# Fitting a nanobody to a surface of helices, strands and loops

A protein surface that mixes oily side chains with charged ones poses a chemical problem: a binder must displace water without leaving buried polar groups unpartnered. Our site is such a surface, on a phosphoadenosine phosphosulphate reductase domain-containing protein from Bacteroidales. All structures and outcomes here are computed, and only experiments could confirm them.

Target sequence: MTVLSNKIYESIRLIRKMEKVALQYSPFGYHVAFSGGKDSQTILELCKMAGVKFRAFFYKTSVDPPELLKFIRTNYPEVIWLKPERTMFQLILDKKILPLRNCRFCCEILKERRGLNELTIIGVRKEESYRRAKRQEFTMECKYGADKLLLSIILEWTTREVFEFLRKRGIEICSLYSVFKRIGCIGCPMNNKAQRRELMMYPLHRKAYINTIIKLRKVGRYLDFSDAEDVLNWWCSGKSKKVYLAEKKQLRLWDNNSELAA

Starting nanobody: QWQLVESGGGLVQAGGSLRLSCTASGRTLEGRNIGWYRQTAGNEREWVAFIFARDAPIYADSVKGRFTISRDNAKNTVYLQMNSLKPEDTAVYYCARIRRITPNGGGNSYWGQGTPVTVSS

Structure prediction before any mutation:
Amino acid sequence: MTVLSNKIYESIRLIRKMEKVALQYSPFGYHVAFSGGKDSQTILELCKMAGVKFRAFFYKTSVDPPELLKFIRTNYPEVIWLKPERTMFQLILDKKILPLRNCRFCCEILKERRGLNELTIIGVRKEESYRRAKRQEFTMECKYGADKLLLSIILEWTTREVFEFLRKRGIEICSLYSVFKRIGCIGCPMNNKAQRRELMMYPLHRKAYINTIIKLRKVGRYLDFSDAEDVLNWWCSGKSKKVYLAEKKQLRLWDNNSELAA
Amino acid sequence: QWQLVESGGGLVQAGGSLRLSCTASGRTLEGRNIGWYRQTAGNEREWVAFIFARDAPIYADSVKGRFTISRDNAKNTVYLQMNSLKPEDTAVYYCARIRRITPNGGGNSYWGQGTPVTVSS
Repeated sequence: MTVLSNKIYESIRLIRKMEKVALQYSPFGYHVAFSGGKDSQTILELCKMAGVKFRAFFYKTSVDPPELLKFIRTNYPEVIWLKPERTMFQLILDKKILPLRNCRFCCEILKERRGLNELTIIGVRKEESYRRAKRQEFTMECKYGADKLLLSIILEWTTREVFEFLRKRGIEICSLYSVFKRIGCIGCPMNNKAQRRELMMYPLHRKAYINTIIKLRKVGRYLDFSDAEDVLNWWCSGKSKKVYLAEKKQLRLWDNNSELAA
Repeated sequence: QWQLVESGGGLVQAGGSLRLSCTASGRTLEGRNIGWYRQTAGNEREWVAFIFARDAPIYADSVKGRFTISRDNAKNTVYLQMNSLKPEDTAVYYCARIRRITPNGGGNSYWGQGTPVTVSS
């Protein structure tokens, strides 16, 4: 008996045990949060293996990679698509700021407000998320009036175990995993090392972000940057605005001195 | 951040009964998911009983039929009624808000001091 086999058993046992509670919230049973990424594929398969009543939902964000949308449409026709009330770009304009690592209003509005009247199963893992739980607790409490109940059925699973499970179950993963370690919203600031590369790979989405920044500048935001491209470059850098602008000023001094010496 | 306070622990003979209370000041427990946990020396906390927003309870197998979790919104209190107590129920008992349920029963980072319960044989 392997460690993974025990983890599968414990996950299924929890899902089965909590089904009665899920049915008291909704006659449809569980709400399964499905992103099309490896973790959400894993929790969906575990729910199928458990034989419980559930519906799986994909929260469309307007910045989902087209390959992911096609993958979900082709391989997961049973998944229900939830359209956002506001696109990512409308949210940025409404807030008059770009989302940052410490201000993730896009995830809150597009994803976290879903499943409020249902017991929600999520694919959060400790390996990726050991710091964030404390801050999310306050946000959820203040905004919902009552606790949103989450069932984290793979919390202790490693990335290796997730992929091993999917492989053993014969579950195809999205082709984007050949290029990215994580799959999510195009241009997400939480993917600091991949954000710039994602925007380069998806020029239409990059253009939409640039156009949105131009609109923000017309209403007085980000005017201390030279242009919209400069704002995007800062946004992808992961640096504070103060640090970024100071470093850019220093580089300009070096370039001018080199030209003068010539 | 608000905190839950446990009370009602003590020494009781095997076969006896005890009622634990979980209270919060300044904030309502109505509509909140609340759980009772217990811990013996040298062991991890284990879940005992949960009461969810719609007052649906669940119990650990070791206490089912003997323990009852309930909510009194007028007193802003969640109770754990413990009947037919056994020496193996001896532990420090904690109440906590449940925001996430995992296979290990944990997921809460905030614990009070707890209320000790000793069941003598």

Numbering runs sequentially along each chain rather than following an antibody scheme. CDR1, CDR2 and CDR3 are the nanobody's variable loops. Each variant mutates the current lead, the best nanobody so far, and is compared with it.

## 1. What does glycine 107 to isoleucine do?

Gly107, in CDR3, has no contacts to describe, because the starting nanobody cannot be placed reliably on the target.

Prediction: The variant ranks better and becomes the lead. Ile107 only grazes target Glu137 and Leu155, so the gain may owe more to restraining a flexible loop than to packing.

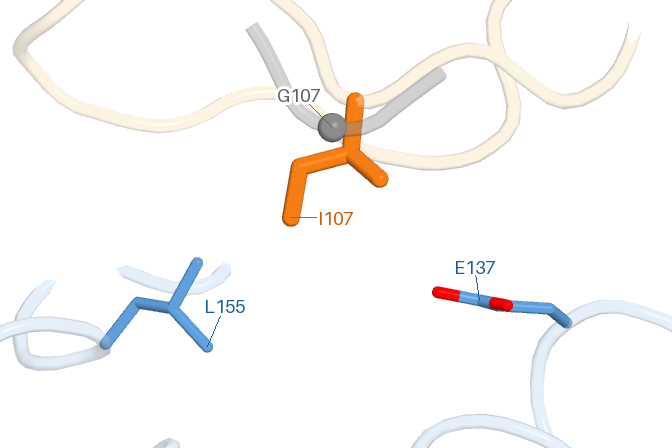
Glycine 107 to isoleucine, with the old residue in gray, the new in orange, and target Glu137 and Leu155 in blue. Throughout, dashed lines are the polar contacts of just the one model drawn; the text goes by what most predictions agree on, which may be fewer bonds.

## 2. How does isoleucine 101 to valine fare?

Ile101, in CDR3, rests against target Leu14, Leu149 and Leu151, while its backbone hydrogen-bonds to that of Leu150 and Ser152.

Prediction: It ranks far worse, with no reliable binding position. Valine is one carbon smaller and, in this version of the loop, may underfill the hydrophobic patch.

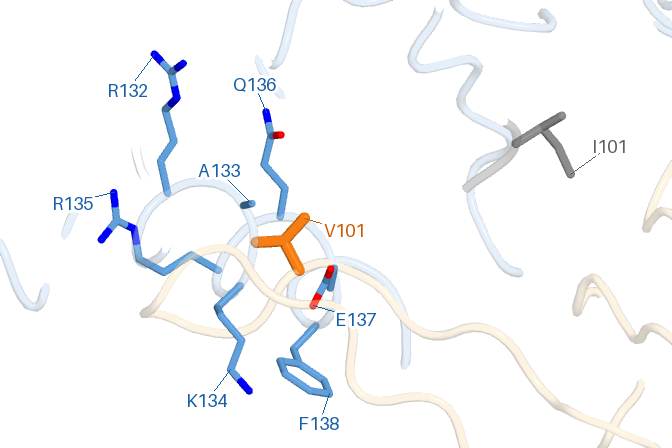
Isoleucine 101 to valine, overlaid on the earlier pose, with target residues Arg132 through Phe138.

## 3. What follows from glutamate 30 to asparagine?

Glu30, in CDR1, makes no lasting contact with the target.

Prediction: The ranking is essentially unchanged, and Glu30 stays. Asparagine finds no partner either, suggesting that this charge matters little.

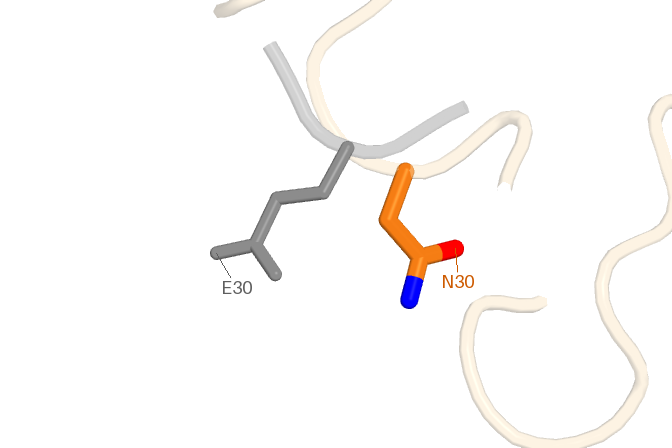
Glutamate 30 to asparagine, with no target residue near enough to draw.

## 4. What about isoleucine 98 to asparagine?

Ile98 lies early in CDR3, with no consistent target contact.

Prediction: The mutation is computed to be strongly unfavorable, leaving the nanobody's placement uncertain. Target contacts don't explain this; isoleucine may support the loop's own shape.

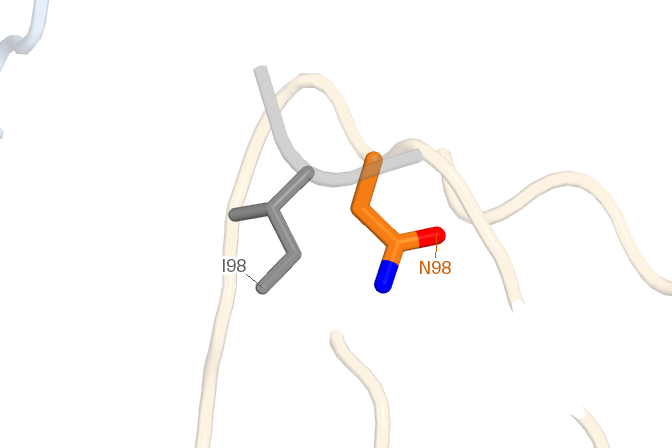
Isoleucine 98 to asparagine, overlaid on the earlier pose, with no target residue in drawing range.

## 5. How does arginine 32 to serine compare?

Arg32, in CDR1, hydrogen-bonds to the backbone of target Gly145.

Prediction: It ranks about the same, so arginine remains. Ser32 just brushes target Asp147, and binder Arg54 loses its hydrogen bond to target Tyr25. In possible compensation, binder Tyr59 gains a backbone hydrogen bond to target Lys17, and binder Asp61 a salt bridge to target Arg13.

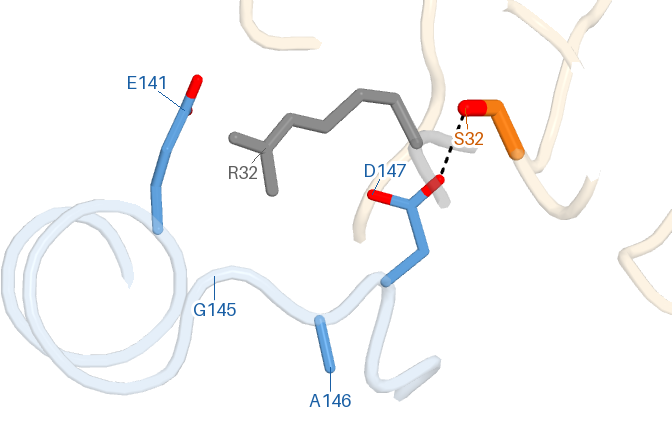
Arginine 32 to serine, beside target Glu141, Gly145, Ala146 and Asp147.

## 6. What does proline 103 to valine change?

Pro103, in CDR3, sits against target Glu10, Leu14 and Ile153.

Prediction: The modelled interface improves, and valine is kept. Of those partners it retains only Glu10, but binder Arg54 now hydrogen-bonds to target Gln24's backbone, and binder Arg99 forms a salt bridge with target Glu141. Removing proline's ring may let the loop settle differently.

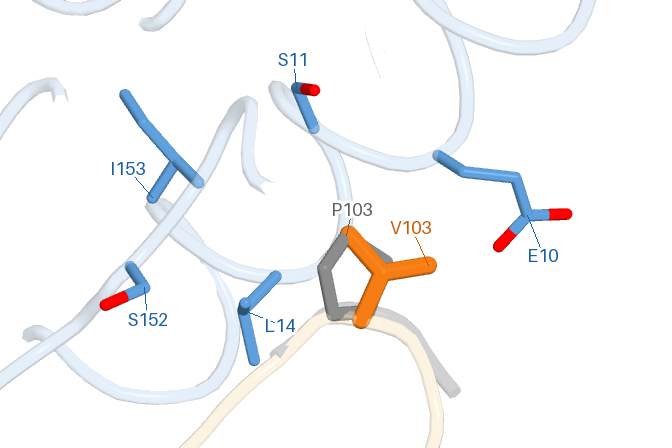
Proline 103 to valine, near target Glu10, Leu14 and Ile153.

## 7. What happens with isoleucine 101 to phenylalanine?

Ile101 now touches target Leu149 and Leu151 and maintains its backbone pairing with that strand.

Prediction: The modelled interface deteriorates sharply, and no dependable complex emerges. An aromatic ring is probably too bulky here. Taken with the valine result, this suggests a close fit.

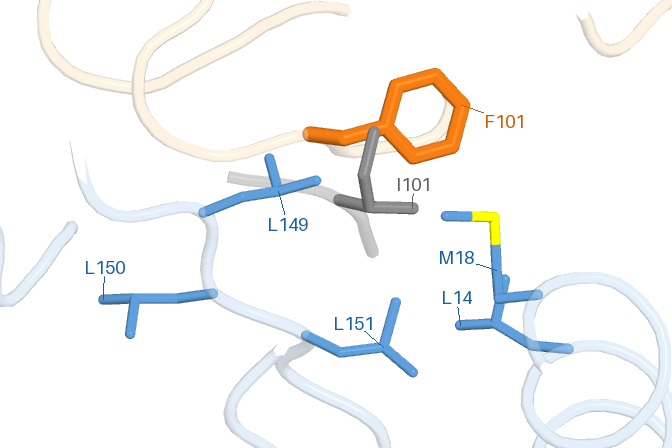
Isoleucine 101 to phenylalanine, overlaid on the earlier pose, with target Leu14, Met18, Leu149 and Leu151.

## 8. How do arginine 99 to leucine, arginine 100 to methionine and isoleucine 101 to valine combine?

In CDR3, Arg99 forms a salt bridge with target Glu141. Arg100 lies against target Leu150 and Ser152, hydrogen-bonding to the latter, and Ile101 contacts target Leu149 and Leu151.

Prediction: Together they rank better, and all three carry forward. Leu99 still touches target Glu141, Met100 adds target Ile122, and Val101 meets target Met18 and Leu151 with its backbone pairing intact. Binder Ala56 reaches target Val21, while binder Arg97 loses a salt bridge to target Asp147.

Nonpolar side chains plausibly suit these oily strands, though this variant cannot apportion credit. Valine was very unfavorable alone, so its effect apparently depends on the surrounding loop.

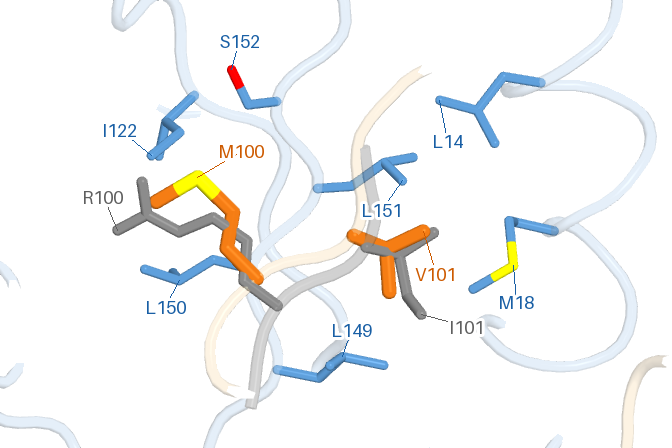
Arginine 100 to methionine and isoleucine 101 to valine, with target Met18, Ile122 and Leu149 through Ser152.

## 9. What is the effect of arginine 54 to glycine?

Arg54, in CDR2, leans on target Tyr25 and hydrogen-bonds to target Asn117.

Prediction: This variant ranks far worse and cannot be docked convincingly. Glycine removes the side chain behind those contacts and may also loosen the loop.

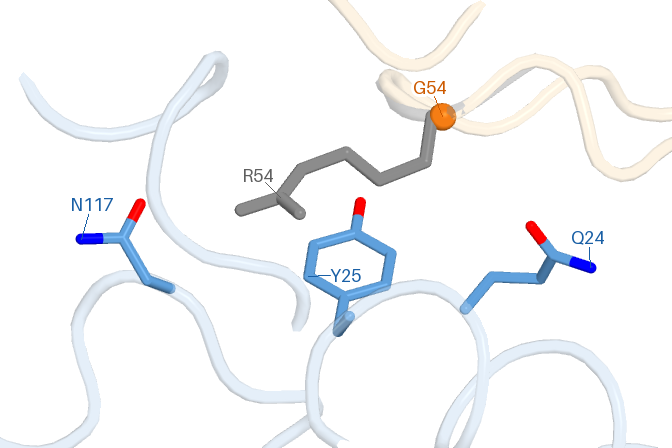
Arginine 54 to glycine, overlaid on the earlier pose, with target Gln24, Tyr25 and Asn117.

## 10. How does proline 57 to threonine fare?

Pro57, also in CDR2, has no persistent target partner.

Prediction: The mutation is computed to be favorable and joins the lead. Thr57's backbone hydrogen-bonds to target Lys20, the backbones of binder Arg54 and Ala56 bond to target Gln24, and binder Ile58 meets target Lys17. Without proline, the backbone may fit the target helix more closely.

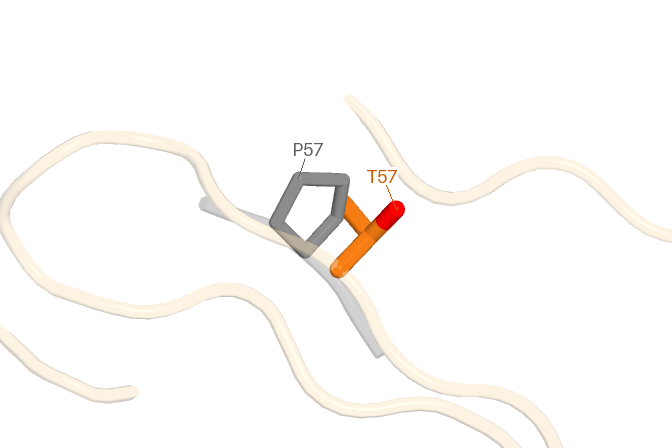
Proline 57 to threonine, with no target residue close enough to show.

## 11. What do alanine 56 to proline and methionine 100 to arginine do together?

Ala56, in CDR2, touches target Val21 and Gln24, with a backbone hydrogen bond to the latter. Met100 covers target Ile122, Leu150 and Ser152.

Prediction: The pair is computed to be highly unfavorable, with no trustworthy placement. Proline could distort CDR2, and arginine brings charge to an oily patch; either or both could be responsible.

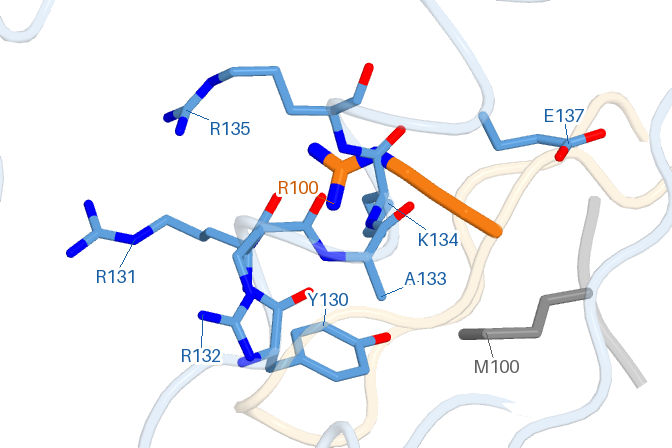
Methionine 100 to arginine, overlaid on the earlier pose, with target Tyr130 through Arg135 and Glu137.

## 12. What about threonine 102 to tyrosine?

Thr102, in CDR3, rests on target Leu155.

Prediction: It ranks far worse, and the binding position becomes uncertain. The large ring may crowd the backbone pairing next door.

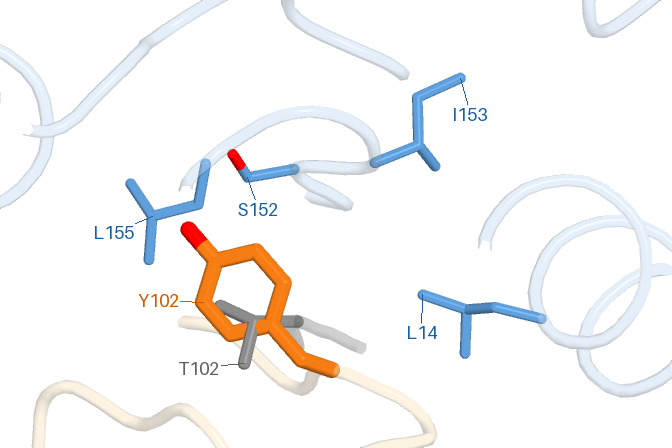
Threonine 102 to tyrosine, overlaid on the earlier pose, with target Leu14, Ser152, Ile153 and Leu155.

## 13. How do leucine 99 to threonine and asparagine 104 to aspartate fare?

In the current lead's CDR3, Leu99 contacts target Glu137, and Asn104 skims target Glu156.

Prediction: The modelled interface deteriorates severely, leaving no well-defined complex. Aspartate might repel target Glu156, or threonine might pack poorly, but neither is tested alone.

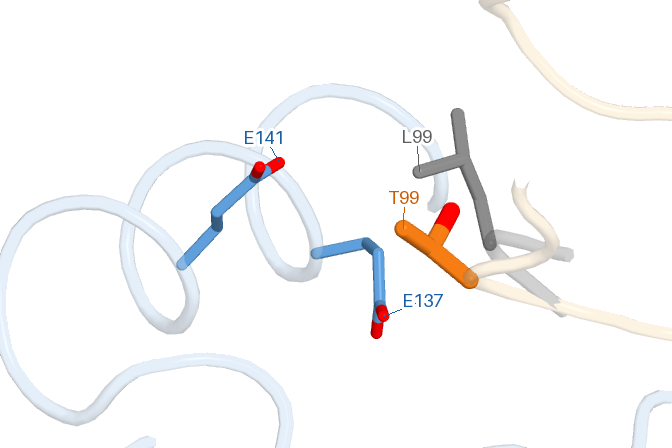
Leucine 99 to threonine, overlaid on the earlier pose, with target Glu137 and Glu141.

## 14. What follows from alanine 53 to serine and serine 109 to aspartate?

Ala53, in CDR2, lightly touches target Tyr25. Ser109, in CDR3, makes no regular contact.

Prediction: The variant ranks better, and both mutations are kept. Ser53 hydrogen-bonds to target Tyr25 and the backbone of target Asp147, while Asp109 remains without a partner. Binder Gly31 and Arg32 also engage target Asp147, and Arg32 bonds to target Gly145, although binder Ala56 and Thr57 lose their backbone bonds to the helix. The new hydroxyl is a plausible cause, but a contribution from Asp109 cannot be excluded.

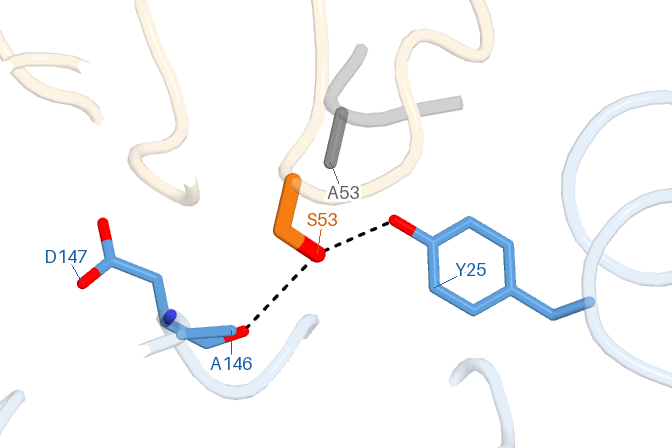
Alanine 53 to serine, beside target Tyr25, Ala146 and Asp147.

## 15. What does methionine 100 to arginine do alone?

Met100 now nestles among target Ile122, Ala133, Leu150 and Ser152.

Prediction: It ranks worse, so methionine stays. Arginine keeps target Leu150 and Ser152 but loses Ile122 and Ala133, suggesting that this patch prefers an uncharged side chain. Binder Arg32, Asn33 and Ser53 also lose contacts, while Ala56 and Thr57 regain their backbone bonds. The steeper decline in variant 11 may therefore involve its proline, though the lead has since changed.

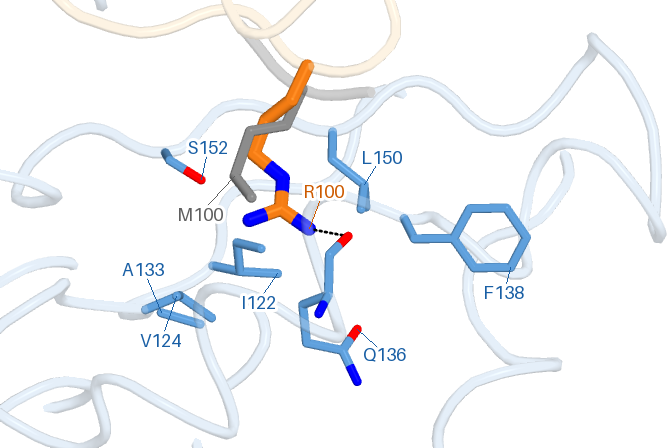
Methionine 100 to arginine, among target Ile122, Ala133, Leu150 and Ser152.

## 16. How do phenylalanine 52 to valine, isoleucine 58 to proline and threonine 102 to arginine combine?

In CDR2, Phe52 presses against target Met18, Val21 and Leu149, and Ile58 against target Met18. Thr102 still contacts target Leu155.

Prediction: The combination ranks far worse, with no credible binding position. Lost hydrophobic packing, a constrained backbone or crowding by arginine could each contribute.

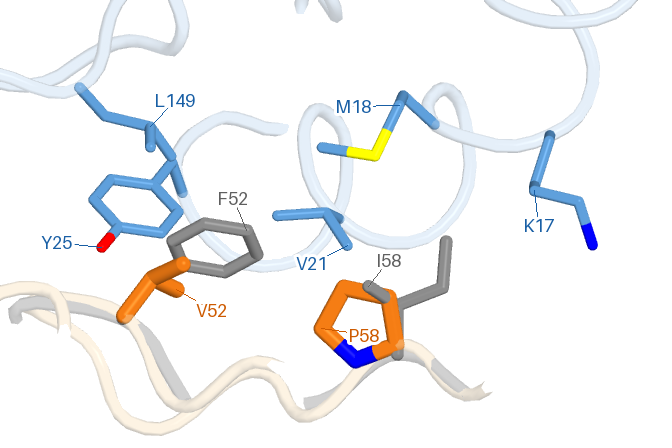
Phenylalanine 52 to valine and isoleucine 58 to proline, overlaid on the earlier pose, with target Met18, Val21 and Leu149.

## What does this target want from a binder?

Variant 14 is the best overall, ranking far better than the start, with a confidently predicted interface.

Final sequence: QWQLVESGGGLVQAGGSLRLSCTASGRTLEGRNIGWYRQTAGNEREWVAFIFSRDATIYADSVKGRFTISRDNAKNTVYLQMNSLKPEDTAVYYCARILMVTVNGGINDYWGQGTPVTVSS

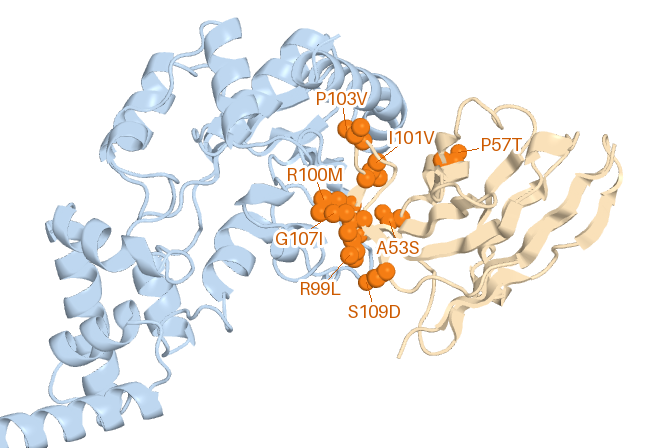
The final complex, with the target in pale blue, the binder in pale orange and side chains that differ from the start as orange spheres.

The predictions favor a CDR3 whose backbone, at position 101, pairs with target Leu150 and Ser152. That position suits a compact aliphatic side chain, isoleucine or valine depending on its neighbors. Around it, the preferred design has flexible, nonpolar Met100 reaching target Ile122 and Ala133, modest Thr102 and oily Ile107 on target Leu155, and Val103 against target Glu10 and Leu14.

In CDR2, the favored model covers target Met18 with hydrophobic Phe52 and Ile58, though neither is tested alone. Polar groups handle the rest: binder Ser53 and Arg54 engage target Tyr25, CDR1 residues 31 to 33 bond to the target loop around Asp147, and framework Asp61 pairs with target Lys17.

The predictions argue against aromatic bulk at binder positions 101 and 102, arginine at 100, glycine at 54 and proline at 57 or 103. They also favor keeping Ile98, a reminder that a residue can matter without steadily touching the target.